Tuning a nanobody against a MoaD/ThiS family protein

The target is a MoaD/ThiS family protein from a Dehalococcoidia bacterium: MLNAACVDSEGLVEKNVKVKLPLLLRKFAGGQEVVEVAGYDITECLGNLTAQFPGLRRWLFTKQGEVATYVRLFINRRQASVDAELKDGDELLILIAVSGG

The starting nanobody, numbered sequentially rather than by an antibody scheme, is: QVKLEESGGGSVQTGGSLRLTCAASGRTDSIQVMGWFRQAPGKEREFVSGITILFGRTGYADSVKGRFTISRDNAKNTVDLQMNSLKPEDTAIYYCAALVQVTEGGETRPERYWGQGTQVTVSS

Folding the sequences together gives this model.
Amino acid sequence: MLNAACVDSEGLVEKNVKVKLPLLLRKFAGGQEVVEVAGYDITECLGNLTAQFPGLRRWLFTKQGEVATYVRLFINRRQASVDAELKDGDELLILIAVSGG
Amino acid sequence: QVKLEESGGGSVQTGGSLRLTCAASGRTDSIQVMGWFRQAPGKEREFVSGITILFGRTGYADSVKGRFTISRDNAKNTVDLQMNSLKPEDTAIYYCAALVQVTEGGETRPERYWGQGTQVTVSS
Repeated sequence: MLNAACVDSEGLVEKNVKVKLPLLLRKFAGGQEVVEVAGYDITECLGNLTAQFPGLRRWLFTKQGEVATYVRLFINRRQASVDAELKDGDELLILIAVSGG
Repeated sequence: QVKLEESGGGSVQTGGSLRLTCAASGRTDSIQVMGWFRQAPGKEREFVSGITILFGRTGYADSVKGRFTISRDNAKNTVDLQMNSLKPEDTAIYYCAALVQVTEGGETRPERYWGQGTQVTVSS
């Protein structure tokens, strides 16, 4: 019997993504370095992440709901925009830029 | 935990309509996606339609596009599947499914939960 996972490529359109959090933010996610979340693109992935862990929202989003400019996002070590599509098993690295460094 | 209960199944003739409802209860704030799968006799369970909770993005299997419409009601924690222009090929057990964020052993990941299913029968 085949696993229903093959239906996810087009119909369900959600990907299982590993989000790596910078040390500063881990306390808002139960101390976790990596949180697996579902999402079609980075925007949805961050939305799902912050819905589960609300303390992250103020660090990741502006009051207008946009990703804050000091947030750097990488998919599999390549910098990515919030509209980038995700593949199942992708690693999304979130970094907080610190000036002067 | 999350509990899913389907309703609205039954029998109709070709060309008819049915509306399925899935009600979610429990830790509903952990639900990321809700949707429907179906399984006909002798076939594998297949995706029918889904909707994301935060942004309302919908998806449909090609076989039902234009005939089925998925919608959600935030206040009731329900998802409906309006099924129009039904064909005998739509006969199946329809299962509500949810993608739920679960924390186990200090690790958080999405997991899929299922309802018990509701029978839809479309006669010639």

All structures and binding outcomes here are computed predictions, not measurements.

Is the R57T variant predicted to be worse at binding the target than the starting sequence? Yes, far worse. In the binder's CDR2, R57 forms salt bridges with target E14 and E44 and rests against target Y40. Threonine is short and uncharged, and the variant has no reliable modelled placement. This acidic patch probably needs a long, positive side chain.

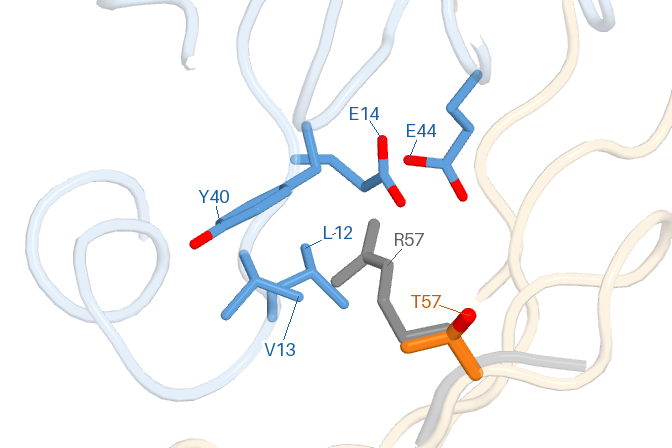
R57T laid onto the earlier design's pose near target E14, Y40 and E44, with the old side chain gray, the new one orange and target residues blue. These views use one predicted model apiece and draw its polar contacts as dashes; the discussion ignores those that don't recur across predictions.

Is predicted binding lost with T108N? Yes, it declines. T108 in CDR3 hydrogen-bonds to target Q32, touches target V35 and F53, and pairs its backbone with that of target E36. With asparagine, the binding mode becomes uncertain. Threonine's branched shape suits an extended backbone and offers a methyl group to nonpolar neighbours, which may explain the preference.

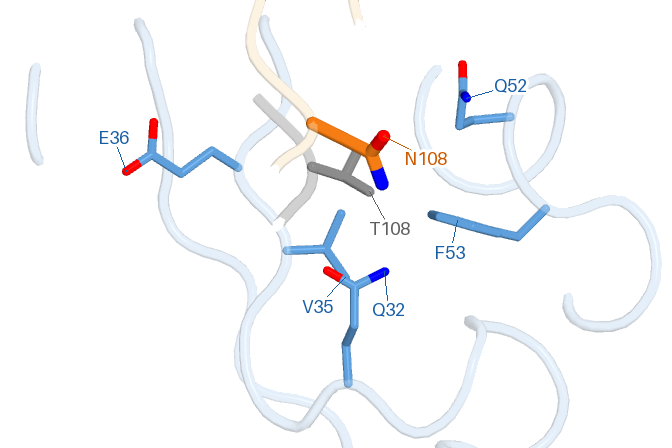
T108N beside target Q32, V35, E36 and F53.

Would the V33R variant be expected to bind less well than the parent sequence, the best design so far? Yes, much less well. V33 in CDR1 lies against target E14, so a positive charge might look attractive. Yet the arginine variant cannot be placed with confidence, and a plausible reading is that the site has too little room for it.

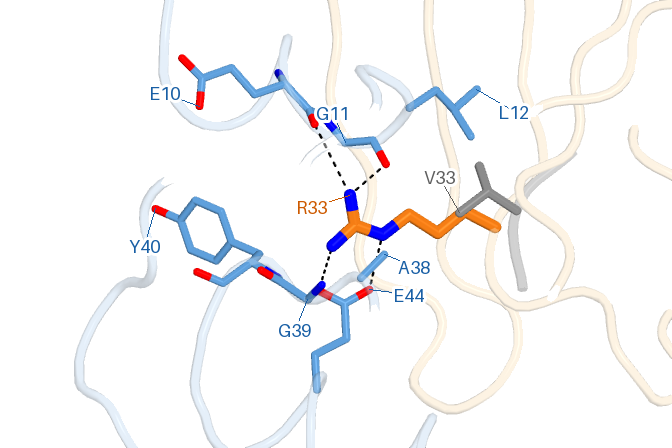
V33R with target L12, A38, Y40 and E44.

Does G59A leave modelled binding unchanged? No, it goes down. G59 in CDR2 only grazes target G11, and adding a methyl group leaves the complex poorly defined. Glycine may allow a close approach or a particular backbone shape, but so faint a contact does not settle the cause.

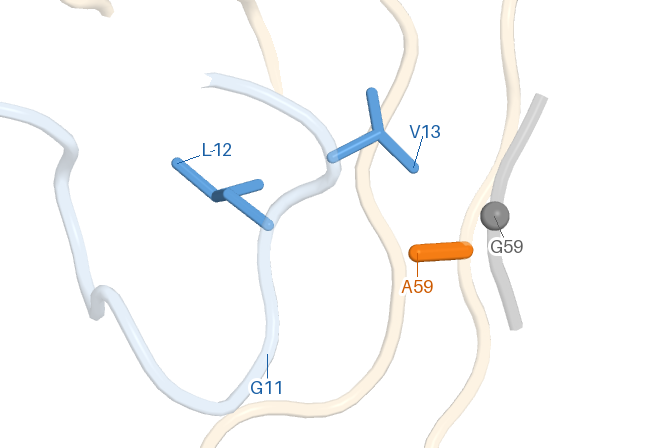
G59A near target G11, L12 and V13.

Would P110L be considered an affinity-maturing change? Yes, it matures predicted affinity and joins the parent sequence. P110 in CDR3 sits against target N16, E36 and V37. Leucine keeps these neighbours, reaches target A38 and makes a backbone hydrogen bond to target E36. Unlike proline, it has a backbone NH to donate, so both backbone and side chain may help.

The binder also shifts. Its Q32, T52 and F55 gain contact with target A38, E14 and G47, respectively, while its F47, F55 and Q101 leave target V7, T43 and V37.

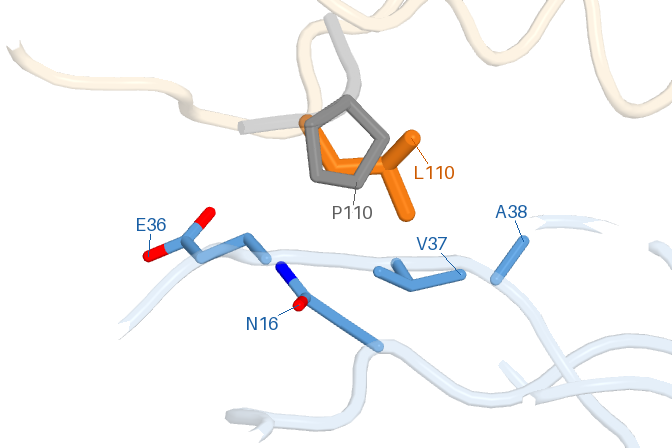
P110L with target N16, E36, V37 and A38.

Is the variant combining D29V, T52Y, F55V and R109K predicted to be worse at binding than the parent sequence? Yes, by a wide margin. In CDR1, position 29 still just brushes target Q52. In CDR2, Y52 trades target E14 for A38, G39 and Y40, while V55 keeps target E44 but loses G47. In CDR3, K109 gains a salt bridge with target E36, but binder R57 loses its bridge to target E14. Disruption around E14 may outweigh the new charge pair, though no single mutation can be blamed.

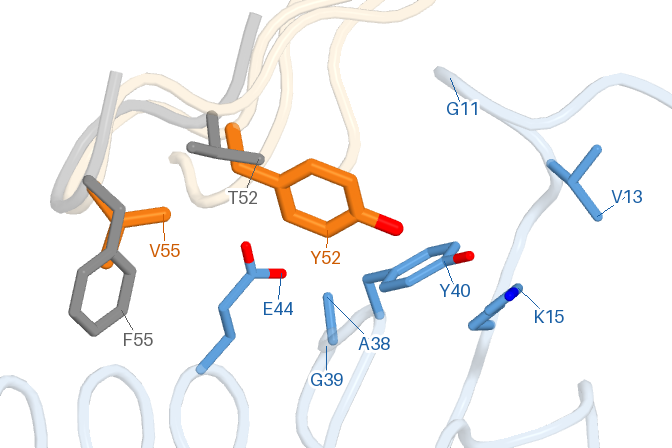
T52Y and F55V near target A38, G39, Y40 and E44.

Is binding lost with the binder mutation Q32N? No, it is predicted to be preserved. Like glutamine, the shorter amide in CDR1 hydrogen-bonds to the backbone of target A38 and lies against target A38 and N48. The binder moves, and its Q101 regains target V37. Either amide seems to serve, and the parent sequence keeps glutamine.

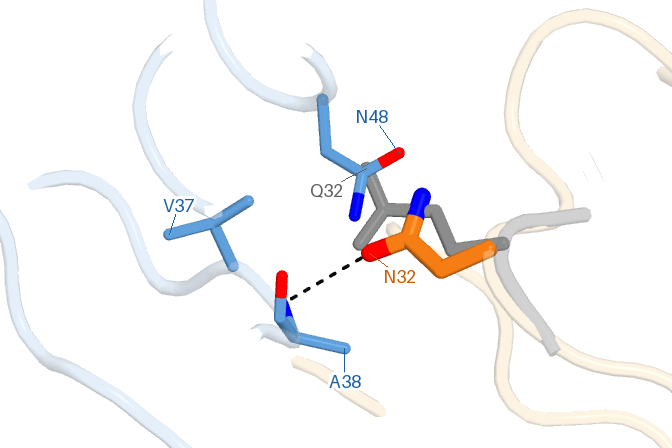
Binder Q32N beside target V37, A38 and N48.

Would the T52S variant bind less well than the parent sequence? No, it is predicted to bind better, and the mutation is carried forward. T52 in CDR2 merely touches target E14, whereas serine also hydrogen-bonds to it, and binder R57 gains contact with target V13. Dropping the methyl group probably frees the hydroxyl to face the carboxylate.

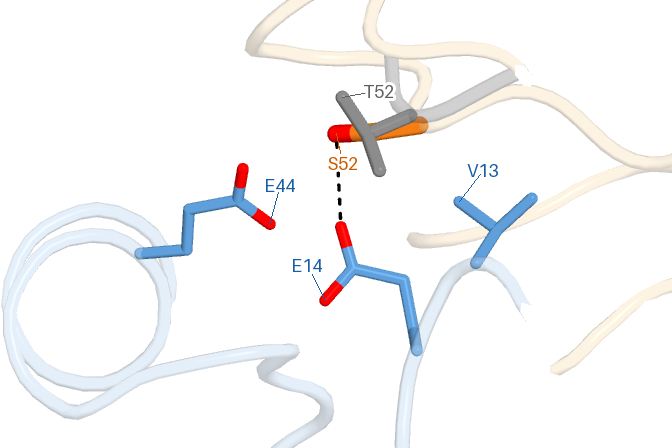
T52S with target V13, E14 and E44.

Does F55Y leave predicted binding unchanged? Yes, essentially unchanged, so it is not adopted here. F55 in CDR2 rests on target E44 and G47. Tyrosine keeps E44, gives up G47 and hydrogen-bonds to the backbone of target T43. Meanwhile binder R57 loses its hydrogen bond to the target V13 backbone and its close packing against E44, so gains and losses may cancel.

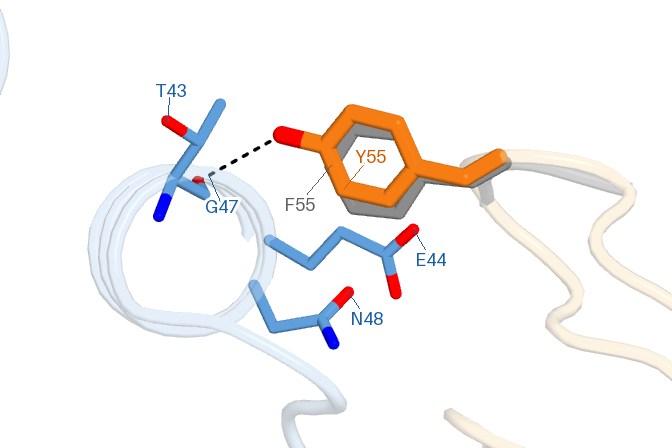
F55Y beside target T43, E44, G47 and N48.

Would R112K be considered an affinity-maturing change? No, computed affinity stays flat, and arginine is retained. R112 in CDR3 has no lasting contact with the target. Lysine finds a hydrogen bond to the backbone of target E10, while binder R57 loses its packing against target V13. An exposed hydrogen bond competes with water and may be worth little.

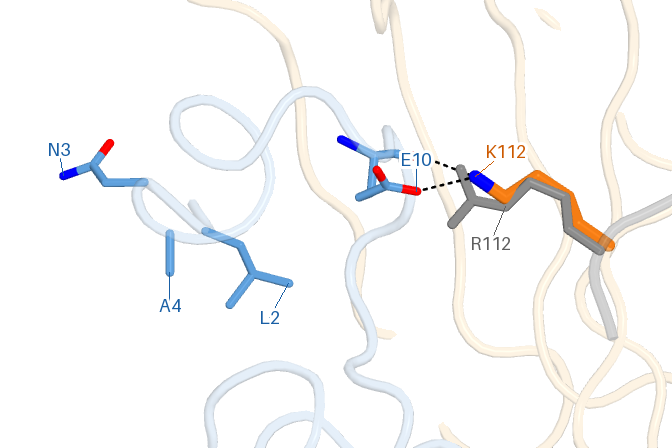
R112K near target L2, N3, A4 and E10.

Is the variant with binder mutations Q32L, R57V, T108F and L110S expected to be worse at binding than the parent sequence? Yes, far worse. No dependable complex emerges. Leucine lacks the amide that suits the target A38 backbone, and valine cannot form a salt bridge with target E44. Phenylalanine puts a bulky ring where threonine meets target Q32 and V35, and serine offers little surface to target N16 and A38. All the CDRs change at once, so the loss cannot be apportioned.

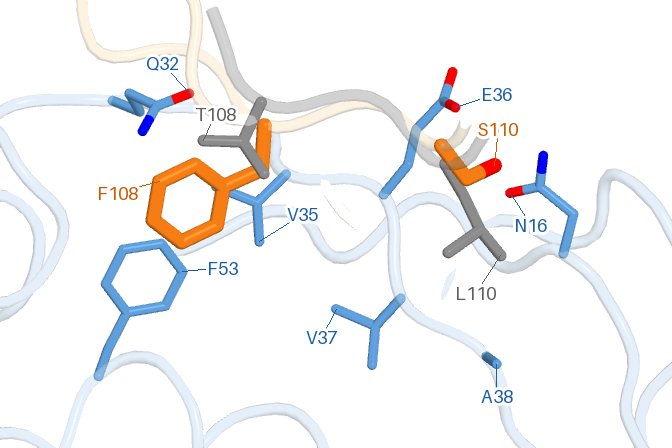
Binder T108F and L110S laid onto the earlier design's pose near target N16, Q32, V35, E36 and A38.

Is modelled binding lost with L54S? Yes, it declines. L54 in CDR2 covers G47 on a target helix. Serine swaps that contact for a hydrogen bond to target N48, and binder R57 no longer packs against target E44. Glycine leaves the helix surface open, and a nonpolar cover appears more valuable there than a polar bond.

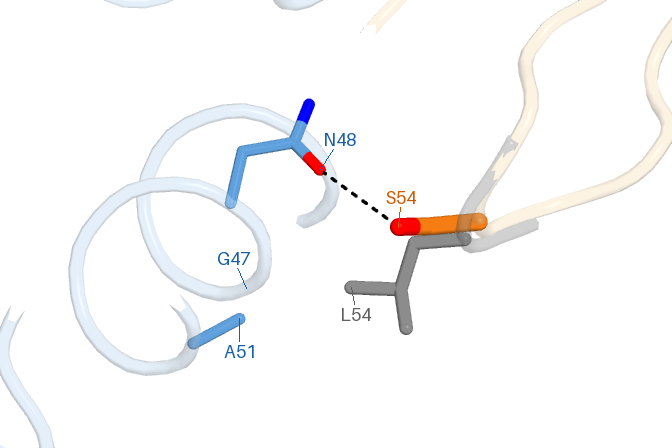
L54S with target G47, N48 and A51.

Would the variant carrying S30N, V33A, F55Y and E111M bind less well than the parent sequence? No, it is predicted to bind better, and all four mutations are carried forward. In CDR1, N30 skims target Q52 as serine does, and A33 keeps valine's contact with target E14. Y55 again trades target G47 for a hydrogen bond to the T43 backbone. Position 111 in CDR3 makes no stable target contact with either residue.

F55Y alone is about neutral, so the gain seems to need at least one of the other mutations. The contacts do not reveal which.

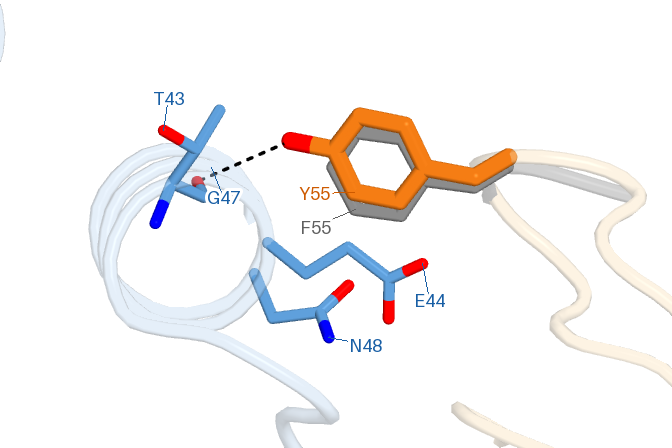
F55Y near target T43, E44, G47 and N48.

Does the combination of G50R, Q101E, G106L and L110M leave predicted binding unchanged? No, it drops steeply, and the binder's position becomes uncertain. G50 in CDR2 and G106 in CDR3 lightly touch target V13 and Q32, respectively, and large replacements could crowd them. Q101 in CDR3 hydrogen-bonds to the target E36 backbone and meets target Q52, and glutamate lacks its donor amide. Methionine is a more flexible substitute for the leucine against target N16, E36 and A38. Any of these could contribute.

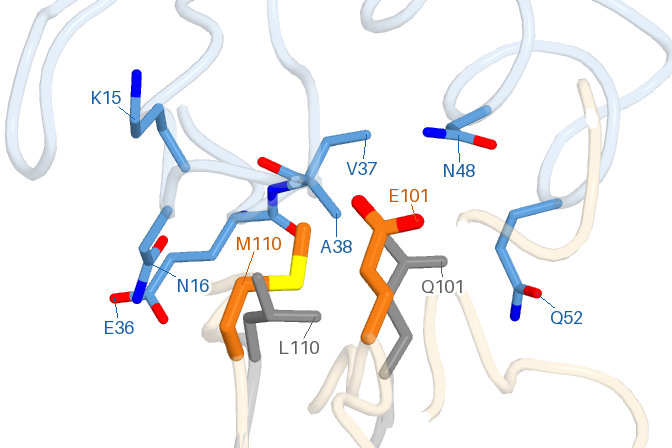
L110M and Q101E laid onto the earlier design's pose near target N16, E36, A38 and Q52.

Would E107R be considered an affinity-maturing change? No, predicted affinity stays flat, and glutamate remains. Either side chain at this CDR3 position makes only glancing contact with target Q32. Tolerance of a full charge reversal suggests that it mostly faces solvent.

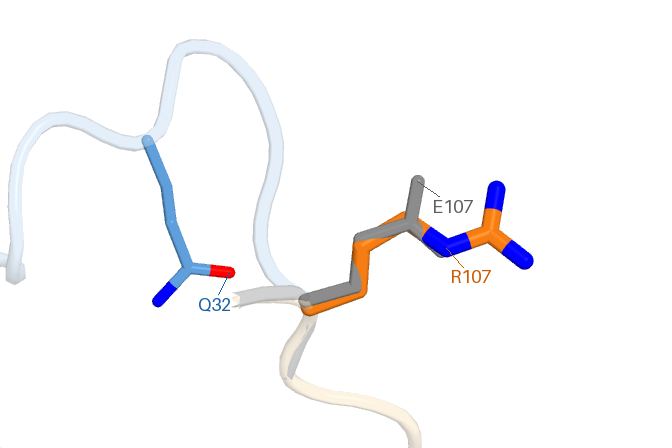
E107R beside target Q32.

Is the binder's Q32N variant, made on the current parent sequence, predicted to be worse at binding? No, it is again about equivalent and is not kept. Asparagine preserves the hydrogen bond to the target A38 backbone and the contacts with A38 and N48, although binder A33 loses touch with target E14. Amide length seems to matter little in either background.

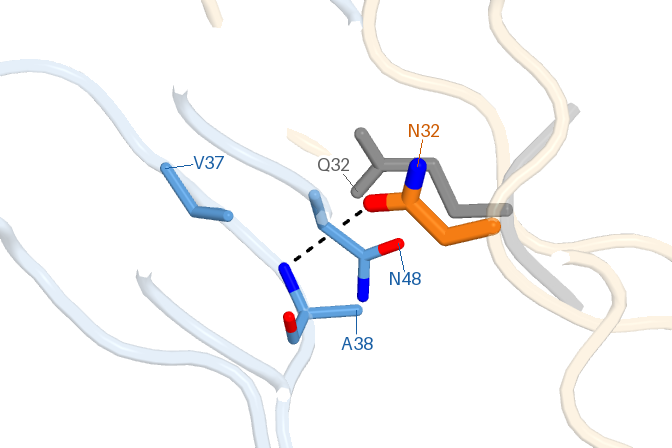
Binder Q32N with target V37, A38 and N48.

Is predicted binding lost with L110A? Yes, it falls sharply. Alanine keeps the backbone hydrogen bond to target E36 but loses leucine's packing against target N16, E36 and A38. The backbone bond alone is evidently not enough, which suggests that leucine's advantage over proline also owes much to how it fills this site.

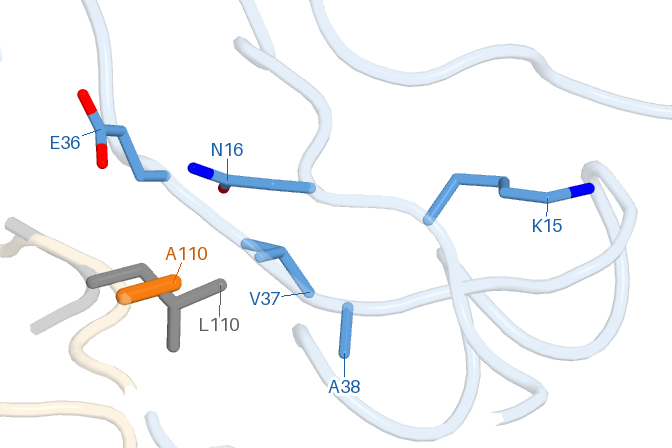
L110A beside target N16, E36, V37 and A38.

Would the E104N variant be expected to bind less well than the parent sequence? No, about as well, and it is not adopted. Neither residue at this CDR3 position holds a persistent contact with the target, so removing the charge probably leaves the interface undisturbed.

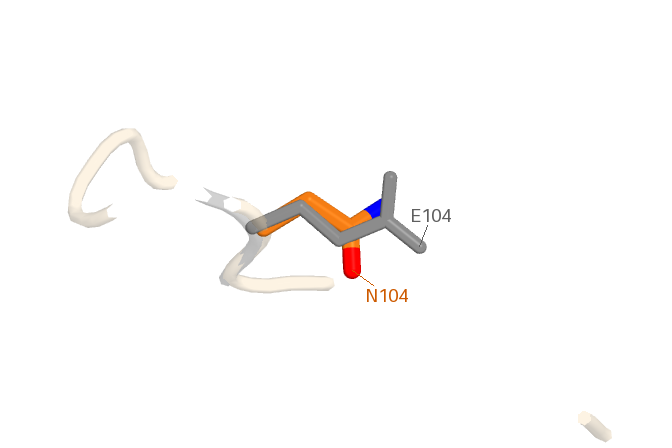
E104N, with no target residue close enough to be drawn.

The best design overall carries S30N, V33A, T52S, F55Y, L110 in place of proline, and E111M. It has a confidently modelled interface and is predicted to bind far better than the starting nanobody: QVKLEESGGGSVQTGGSLRLTCAASGRTDNIQAMGWFRQAPGKEREFVSGISILYGRTGYADSVKGRFTISRDNAKNTVDLQMNSLKPEDTAIYYCAALVQVTEGGETRLMRYWGQGTQVTVSS

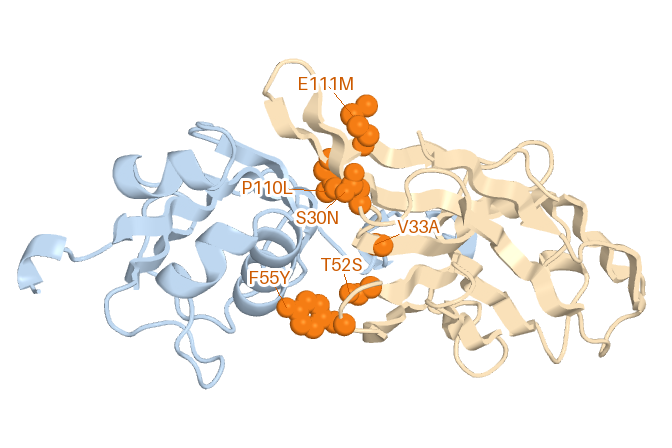
The final complex, with the target pale blue, the binder pale orange and the side chains that differ from the start as orange spheres.

The predictions favor a binder that grips the target strand around E36 with CDR3. That means threonine at binder position 108, backbone hydrogen bonds from positions 108 and 110, and a substantial nonpolar side chain at 110, with leucine the best tested. Binder Q101 also bonds to this strand, though it is never varied alone, and either glutamine or asparagine at binder position 32 can reach the target A38 backbone.

At the acidic patch of target E14 and E44, the predictions favor arginine at binder position 57, a small hydroxyl at 52 and a small side chain at 33. Along the neighbouring target helix, they favor leucine at 54 over G47 and accept either phenylalanine or tyrosine at 55. Binder F37, F47 and L99 lie against target L12 in the final model but are untested, while positions 104, 107 and 112 tolerate the substitutions tried.

The changes to avoid, as modelled, are removing the arginine at 57, shrinking 54 or 110, enlarging 33 or G59, and putting asparagine at 108. A new hydrogen bond or salt bridge is no guarantee of better predicted binding when it costs existing contacts.